Scientist: The target is a SAM domain-containing protein from Rhizopus, possibly just one domain of it: MEEEFCCNCDSYSKHYEFEGKKQIEVFLDIHDLSQYYDTFINEGFDRILSLLDITESDLISLNVKRGHRRLLQRAIATVRGVPVSTPIIILPY

The starting nanobody, numbered sequentially along its chain, is: DVQLVESGGGLVQPGGSLRLSCAASGDINIISLMGWYRQAPGKQRELVATIKYSGKTNYADSVKGRFTISRDNAKNTVYLQMNSLRPEDTAVYYCNAIEVDLLFISYDYWGQGTLVTVSS

A model of the two together, with the target as the first chain:
């Protein structure tokens, strides 16, 4: 992986940086859940792929508030292509 | 594909004010970050201000207290209110936007620039 950086005005479009943690930061910022950033990173939820598989049990153990868990679970379902009109089934485990 | 259209540049006297606007249009998913950069003749492009989707802002030290960035997420538009303008603020101001797709891949876009001249 290359950390090479170009200083020209149109060169900031390249994905030369490690994007995993930044993707999590952006995801949480968009949903106003940035308060959980450090918690997620410290537990290794630092890639969108890992985040997509997070369970209700994981979120409870990380002390994510109930309403925030539902918001997060809806946001993840949207990434997976589930329509807003489709109810989300929350498994207790 | 996203297009950025800037407006609001012009000639203004020292101590004056200008308001820049930049509207993003096209096939937009979510614009995670918007911002303004500037480039004076013979100098490197420098950050002026950025604003996240959430509204959290960041400013260059040289403009703090004088410039205010804001955005309207419904219109995908960013604004820069420039007050107490100084001759050293003379530059071409560029709008920048970072779009993310459904898989959170980032795409960087730039406007063509709008000239701000602060002179008697």
């Amino acid at each position: 992986m290359e950390e090479e950086f170009c200083c020209n005005c149109d060169s900031y479009s390249k994905h030369y940086e490690f994007e995993g943690k930044k993707q999590i930061e952006v995801f949480l910022d968009i949903h106003d859940l940035s308060q959980y950033y450090d918690t997620f990173i410290n537990e290794g939820f630092d890639r969108i792929l890992s985040l997509l598989d997070i369970t209700e049990s994981d979120l409870i153990s990380l002390n994510v508030k109930r309403g925030h868990r539902r918001l997060l679970q809806r946001a993840i379902a949207t990434v997976r292509g589930v329509p807003v009109s489709t109810p989300i089934i929350i498994l207790p485990y | 594909d996203v297009q950025l259209v800037e407006s609001g540049g012009g000639l203004v006297q020292p101590g004056g004010s200008l308001r820049l606007s930049c509207a993003a249009s096209g096939d937009i998913n979510i614009i995670s970050l918007m911002g303004w950069y500037r480039q004076a003749p013979g100098k490197q492009r420098e950050l002026v201000a950025t604003i996240k989707y959430s509204g959290k802002t960041n400013y260059a030290d040289s403009v703090k207290g004088r410039f205010t960035i804001s955005r309207d997420n419904a219109k995908n538009t960013v604004y820069l209110q420039m007050n107490s303008l100084r001759p050293e603020d003379t530059a071409v101001y560029y709008c920048n936007a970072i779009e993310v797709d459904l898989l959170f891949i980032s795409y960087d876009y730039w406007g063509q620039g709008t000239l701000v001249t602060v002179s008697s």

Colleague: Every structure and every effect on binding here comes from computation, not experiment.

Scientist: The first substitution is D108→N in the binder's CDR3, where the aspartate has no steady target contact. Which is predicted to bind more strongly, this design or the start?

Colleague: Neither; they look equivalent, so the start stays. The pose shifts and binder F104 picks up the target's I30, but N108 makes no steady contact either. Its charge seems to matter little.

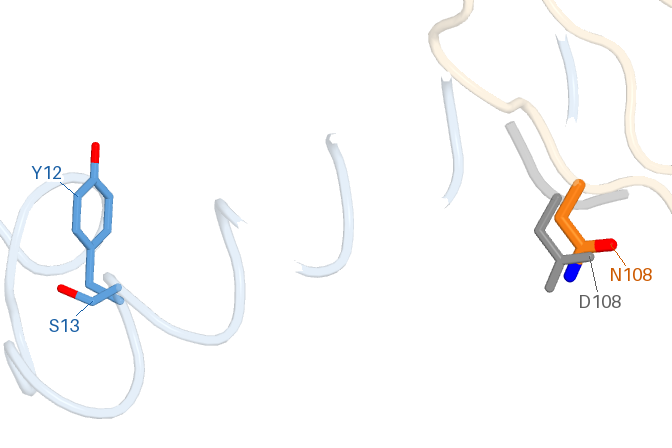
D108→N near target Y12 and S13, with the old side chain gray, the new one orange and target residues blue. These views use one predicted model apiece and draw its polar contacts as dashes; the text follows the consensus of the predictions, so the two can differ.

Scientist: Binder I30, in CDR1, packs against the target's own I30. Does predicted binding drop with I30→P?

Colleague: Yes, it drops sharply, and no reliable pose emerges. Proline probably shortens the hydrophobic reach and constrains the loop's backbone.

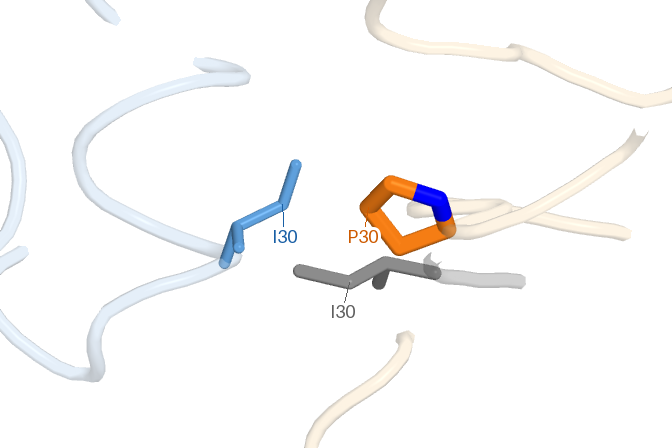
Binder I30→P beside target I30.

Scientist: Binder Y53, in CDR2, also rests on target I30. What is the expected outcome of I30→G together with Y53→H?

Colleague: Probably much weaker binding, with no dependable placement. Both substitutions plausibly strip hydrophobic cover from the same target residue, though their effects can't be separated.

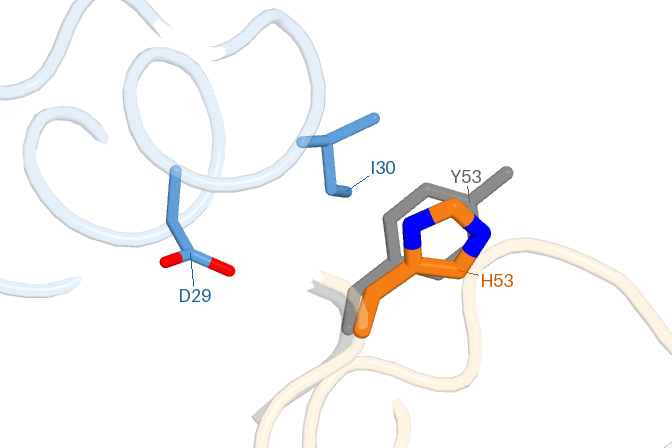
Y53→H, laid onto the earlier design's pose, with target D29 and I30.

Scientist: Next is Y53→R with L102→Y. The tyrosine lies against target I30, and the CDR3 leucine only grazes target V79. Does this design outperform the start in the predictions?

Colleague: No, it underperforms badly, and its pose is uncertain. Arginine may be a poor substitute for a ring against a nonpolar surface, but the bulkier Y102 could also contribute.

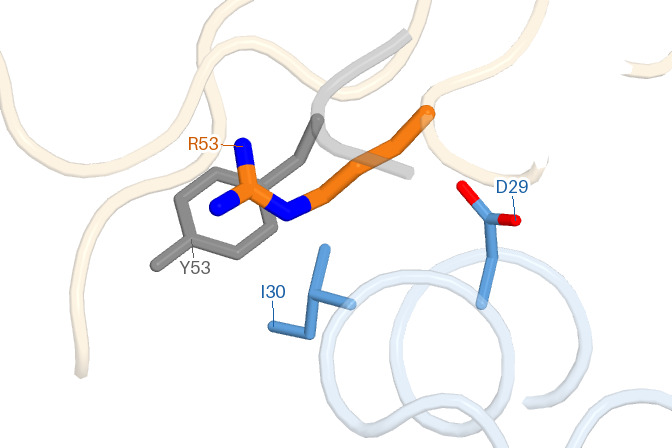
Y53→R with target D29 and I30.

Scientist: Binder S106, in CDR3, brushes target H15 and E19, while D108 has no steady partner. In the model, does S106→T with D108→N tighten or loosen the complex?

Colleague: It loosens it, leaving no trustworthy pose. D108→N alone was neutral, so suspicion falls on threonine, whose branch may crowd the loop, or on the combination.

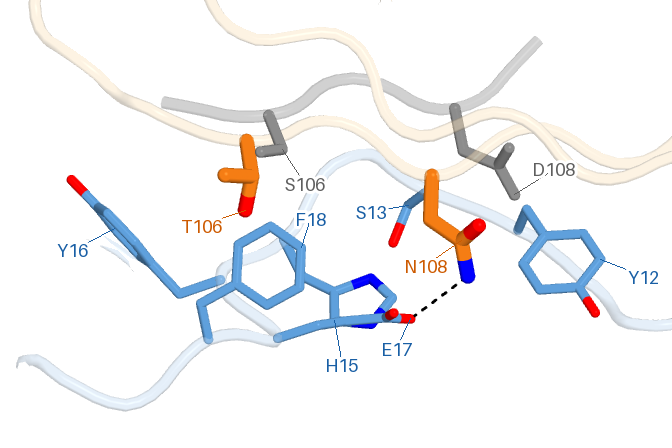
S106→T and D108→N with target Y12, S13 and H15 through F18.

Scientist: Back to binder I30 and its contact with target I30. How does I30→L rank against the start?

Colleague: The start is predicted to bind more strongly, and the variant has no confident placement. Leucine is just as large and similarly greasy, so isoleucine's particular shape seems to count.

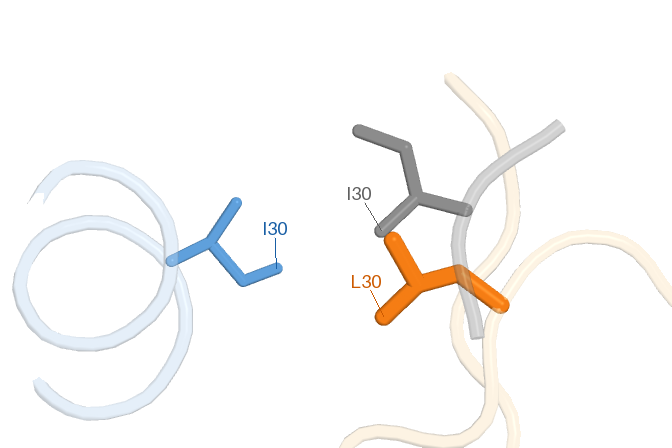
Binder I30→L beside target I30.

Scientist: Binder S32, in CDR1, barely reaches target V26. Does modelled binding fall with S32→F?

Colleague: Yes, it falls. The ring packs against target V26 and D29, but the pose shifts and binder F104 loses its backbone hydrogen bond to target Q23. The added bulk may displace a better overall fit.

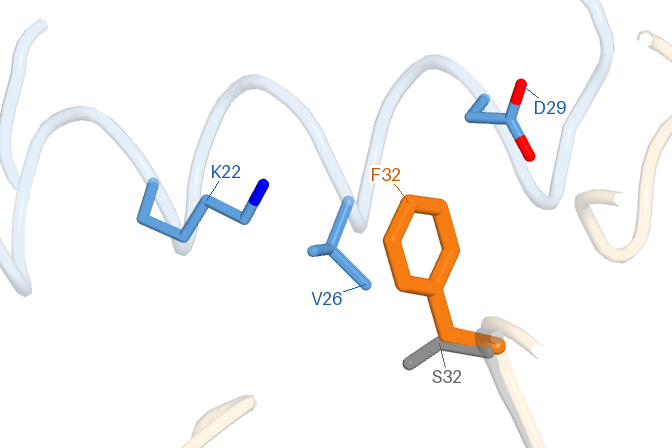
S32→F with target K22, V26 and D29.

Scientist: That F104 also packs against target Q23, V26, F27 and I48. What should we expect from F104→L combined with I30→T, at the binder's contact with target I30?

Colleague: Probably a large loss of binding, and the model can't settle on a pose. Two hydrophobic contacts likely weaken at once, so neither substitution can take all the blame.

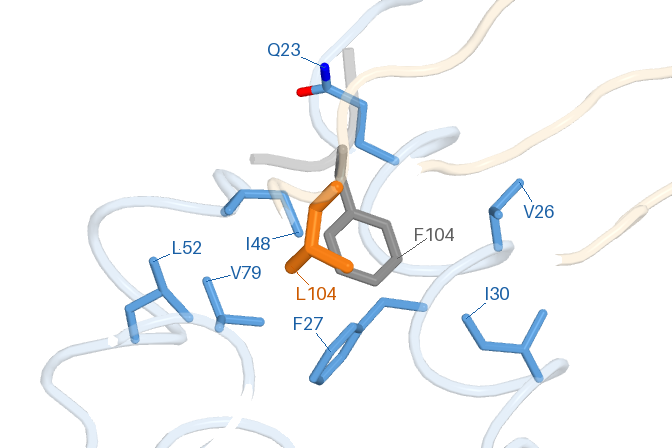
F104→L with target Q23, V26, F27, I30, I48, L52 and V79.

Scientist: Take Y53→N by itself, replacing the ring that sits on target I30. Is it predicted to beat the start?

Colleague: No, it falls far short, with no reliable pose. This isolates position 53. Together with the histidine and arginine designs, it suggests that tyrosine's broad aromatic face is hard to replace with a more polar group.

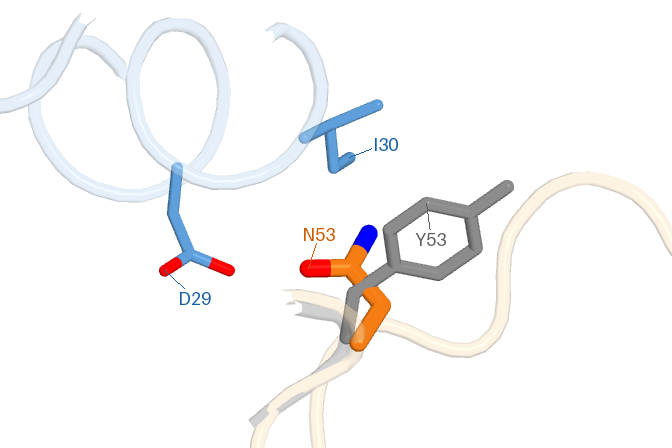
Y53→N, laid onto the earlier design's pose, with target D29 and I30.

Scientist: Binder N29, in CDR1, has no steady contact, and S106 skims target H15 and E19. Do N29→F and S106→G tighten or loosen the modelled complex?

Colleague: Neither, so the start remains the best design so far. F29 finds no steady partner, and G106 skims target Y16 and F18. In a shifted pose, binder V100 packs on target F18, while binder D108 packs on Y16 and forms a backbone hydrogen bond with K14. These extra contacts bring no net predicted gain.

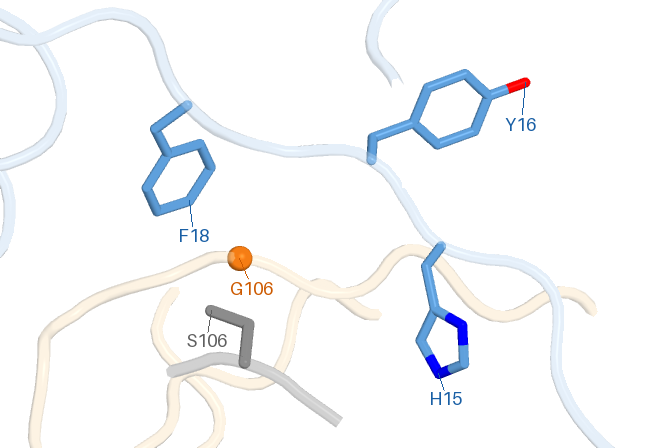
S106→G with target H15, Y16 and F18.

Scientist: Binder L33, in CDR1, has no steady target contact. Which ranks higher, L33→A or the start?

Colleague: The variant is predicted to bind more strongly and becomes the best design so far. A33 makes no steady contact either, the pose shifts, and binder F104 loses its backbone hydrogen bond to target Q23. The contacts don't explain the gain; perhaps the smaller side chain lets the loops settle differently.

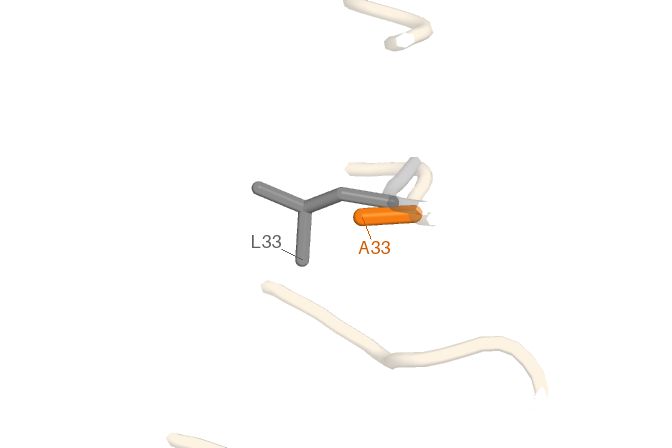
L33→A, with no target residue close enough to be drawn.

Scientist: With A33 carried forward, binder L103 lightly touches target Q23 and I48, and F104 packs on Q23, V26, F27, I30 and I48. Does predicted binding drop with L103→F and F104→L?

Colleague: Yes, steeply, and the pose becomes uncertain. The composition is unchanged, so the ring's location probably matters. Both designs containing L104 fare badly, although neither tests it alone.

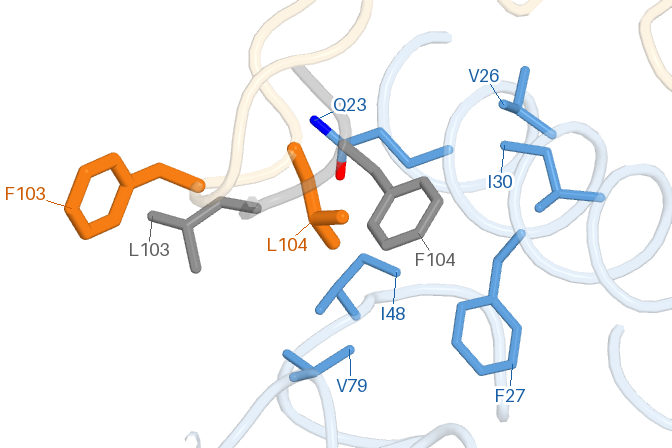
L103→F and F104→L, laid onto the earlier design's pose, with target Q23, V26, F27, I30, I48 and V79.

Scientist: Binder S54, in CDR2, hydrogen-bonds to target D29 through both backbone and side chain. What is the expected outcome of S54→T?

Colleague: Probably far weaker binding, with no dependable pose. Threonine keeps the hydroxyl, but its extra methyl may disturb the close geometry those bonds need.

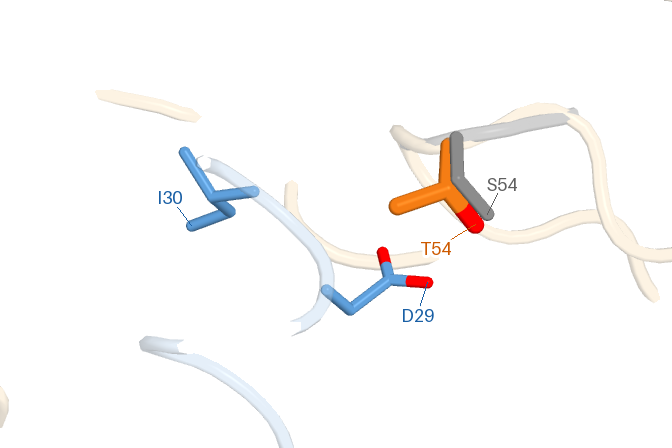
S54→T, laid onto the earlier design's pose, with target D29 and I30.

Scientist: Nearby, binder K52 forms a salt bridge with target E25 and packs against D29. Does K52→Y outperform the best design so far?

Colleague: No, it is predicted to do much worse, and can't be placed with confidence. Tyrosine removes the positive charge facing two acidic residues, which likely explains the loss.

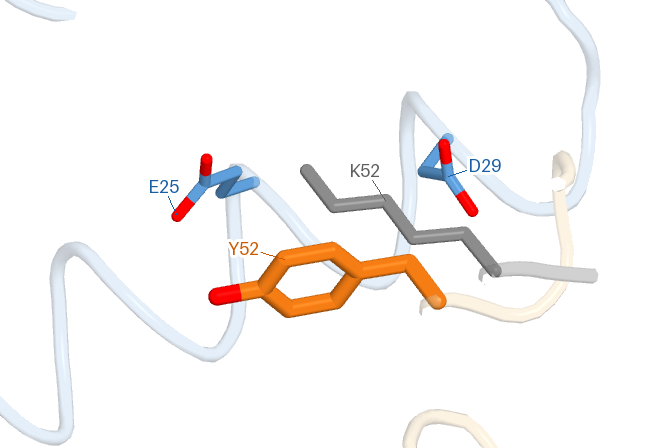
K52→Y with target E25 and D29.

Scientist: S54→R puts a positive charge where the serine hydrogen-bonds to target D29. Is the modelled complex tighter or looser?

Colleague: Looser. R54 packs against target D29 and D32 but makes neither of serine's hydrogen bonds. Binder Y53 gains a backbone hydrogen bond to D29, while binder V100 loses its packing on target V26. A complementary charge apparently can't replace a close fit.

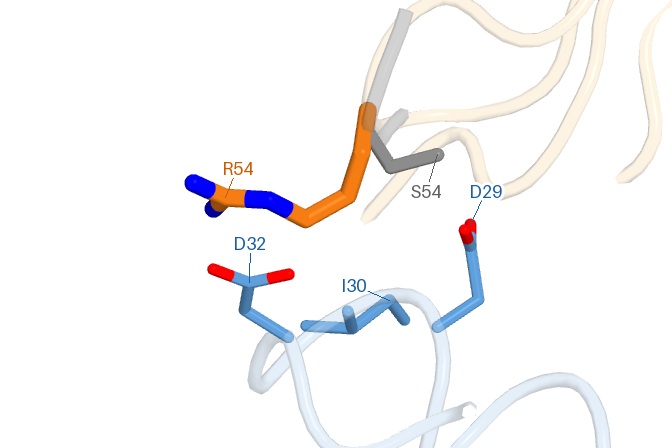
S54→R with target D29, I30 and D32.

Scientist: In CDR3, L102 grazes target V79 and I105 grazes target Q23. How does L102→Q with I105→V rank against the best design so far?

Colleague: It appears stronger in the predictions, so both substitutions carry forward. Q102 and V105 make the same faint contacts, but binder F104 now packs on target V79. Changing its neighbours may help the ring seat itself, though neither substitution can be credited alone.

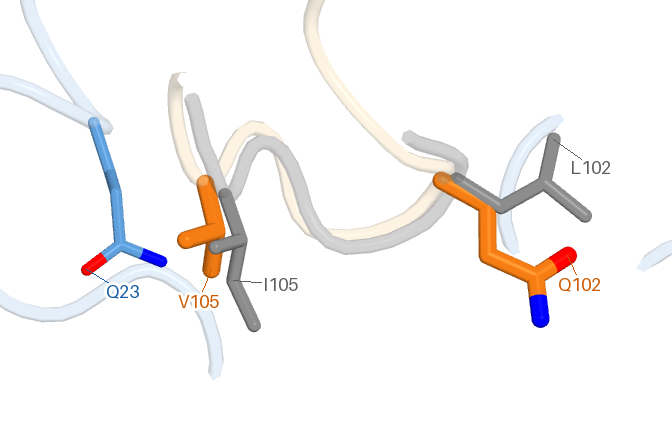
L102→Q and I105→V with target Q23.

Scientist: On that design, does predicted binding drop with S54→N, replacing the serine that bonds to target D29?

Colleague: Yes, it drops. N54 only brushes target D29 and D32, and binder K52 loses both its salt bridge to E25 and its packing on D29. Threonine, arginine and asparagine are all larger than serine, suggesting that this spot needs a compact hydrogen-bond donor.

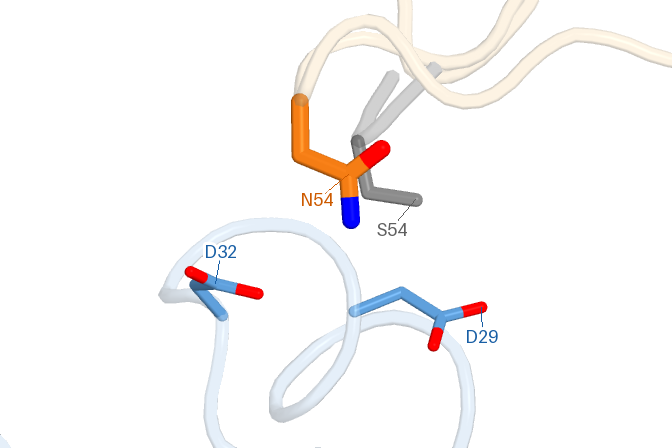
S54→N with target D29 and D32.

Scientist: Binder I98, in CDR3, has no steady target contact. What is the expected outcome of I98→E?

Colleague: Probably improved binding, and it becomes the best design so far. E98 forms a salt bridge with target K22. The likely benefit is a new charge pair from a position that was doing little at the interface.

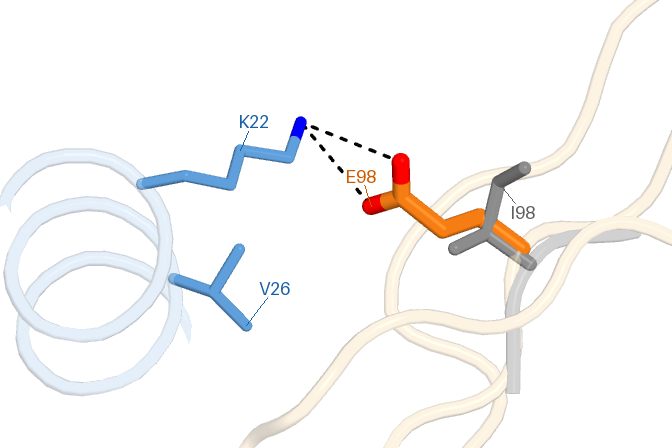
I98→E with target K22 and V26.

Scientist: Which design is best overall?

Colleague: That one, carrying L33→A, I98→E, L102→Q and I105→V. It is predicted to bind far better than the start, with moderate confidence in the modelled interface. Its sequence is: DVQLVESGGGLVQPGGSLRLSCAASGDINIISAMGWYRQAPGKQRELVATIKYSGKTNYADSVKGRFTISRDNAKNTVYLQMNSLRPEDTAVYYCNAEEVDQLFVSYDYWGQGTLVTVSS

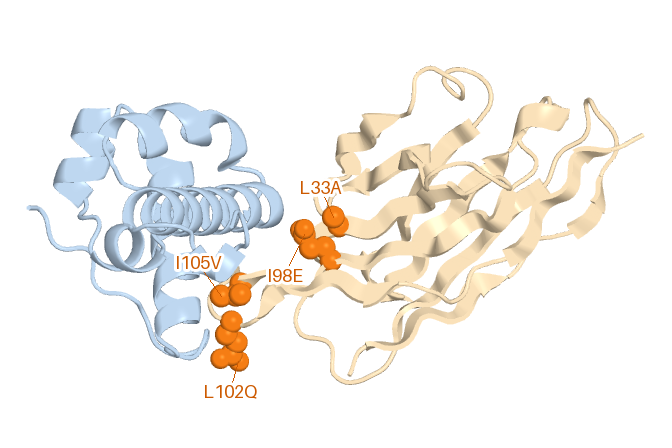
The final complex, with the target pale blue, the binder pale orange and side chains that differ from the start as orange spheres.

Scientist: So what does this target want from a binder?

Colleague: The predictions favor hydrophobic packing on its helical face, flanked by matched charges. Binder I30 and Y53 cover target I30, apparently needing isoleucine's shape and tyrosine's ring. Binder V100 covers target V26, and the aromatic F104 lies against target Q23, F27, I30 and V79.

Around that core, they favor a positive K52 facing target E25, a negative E98 facing target K22, and a small S54 hydrogen-bonding to target D29. The final model adds backbone hydrogen bonds from binder Y53 to D29 and from L103 to Q23, plus a hydrogen bond from binder K56 to target S34.

They disfavor bulk at binder positions 32 and 54, losing the charge at 52, and even conservative changes to the hydrophobic core. The predicted gains come from positions that had little or no target contact, such as alanine at 33 and the Q102 and V105 pair, with the main contact residues left in place.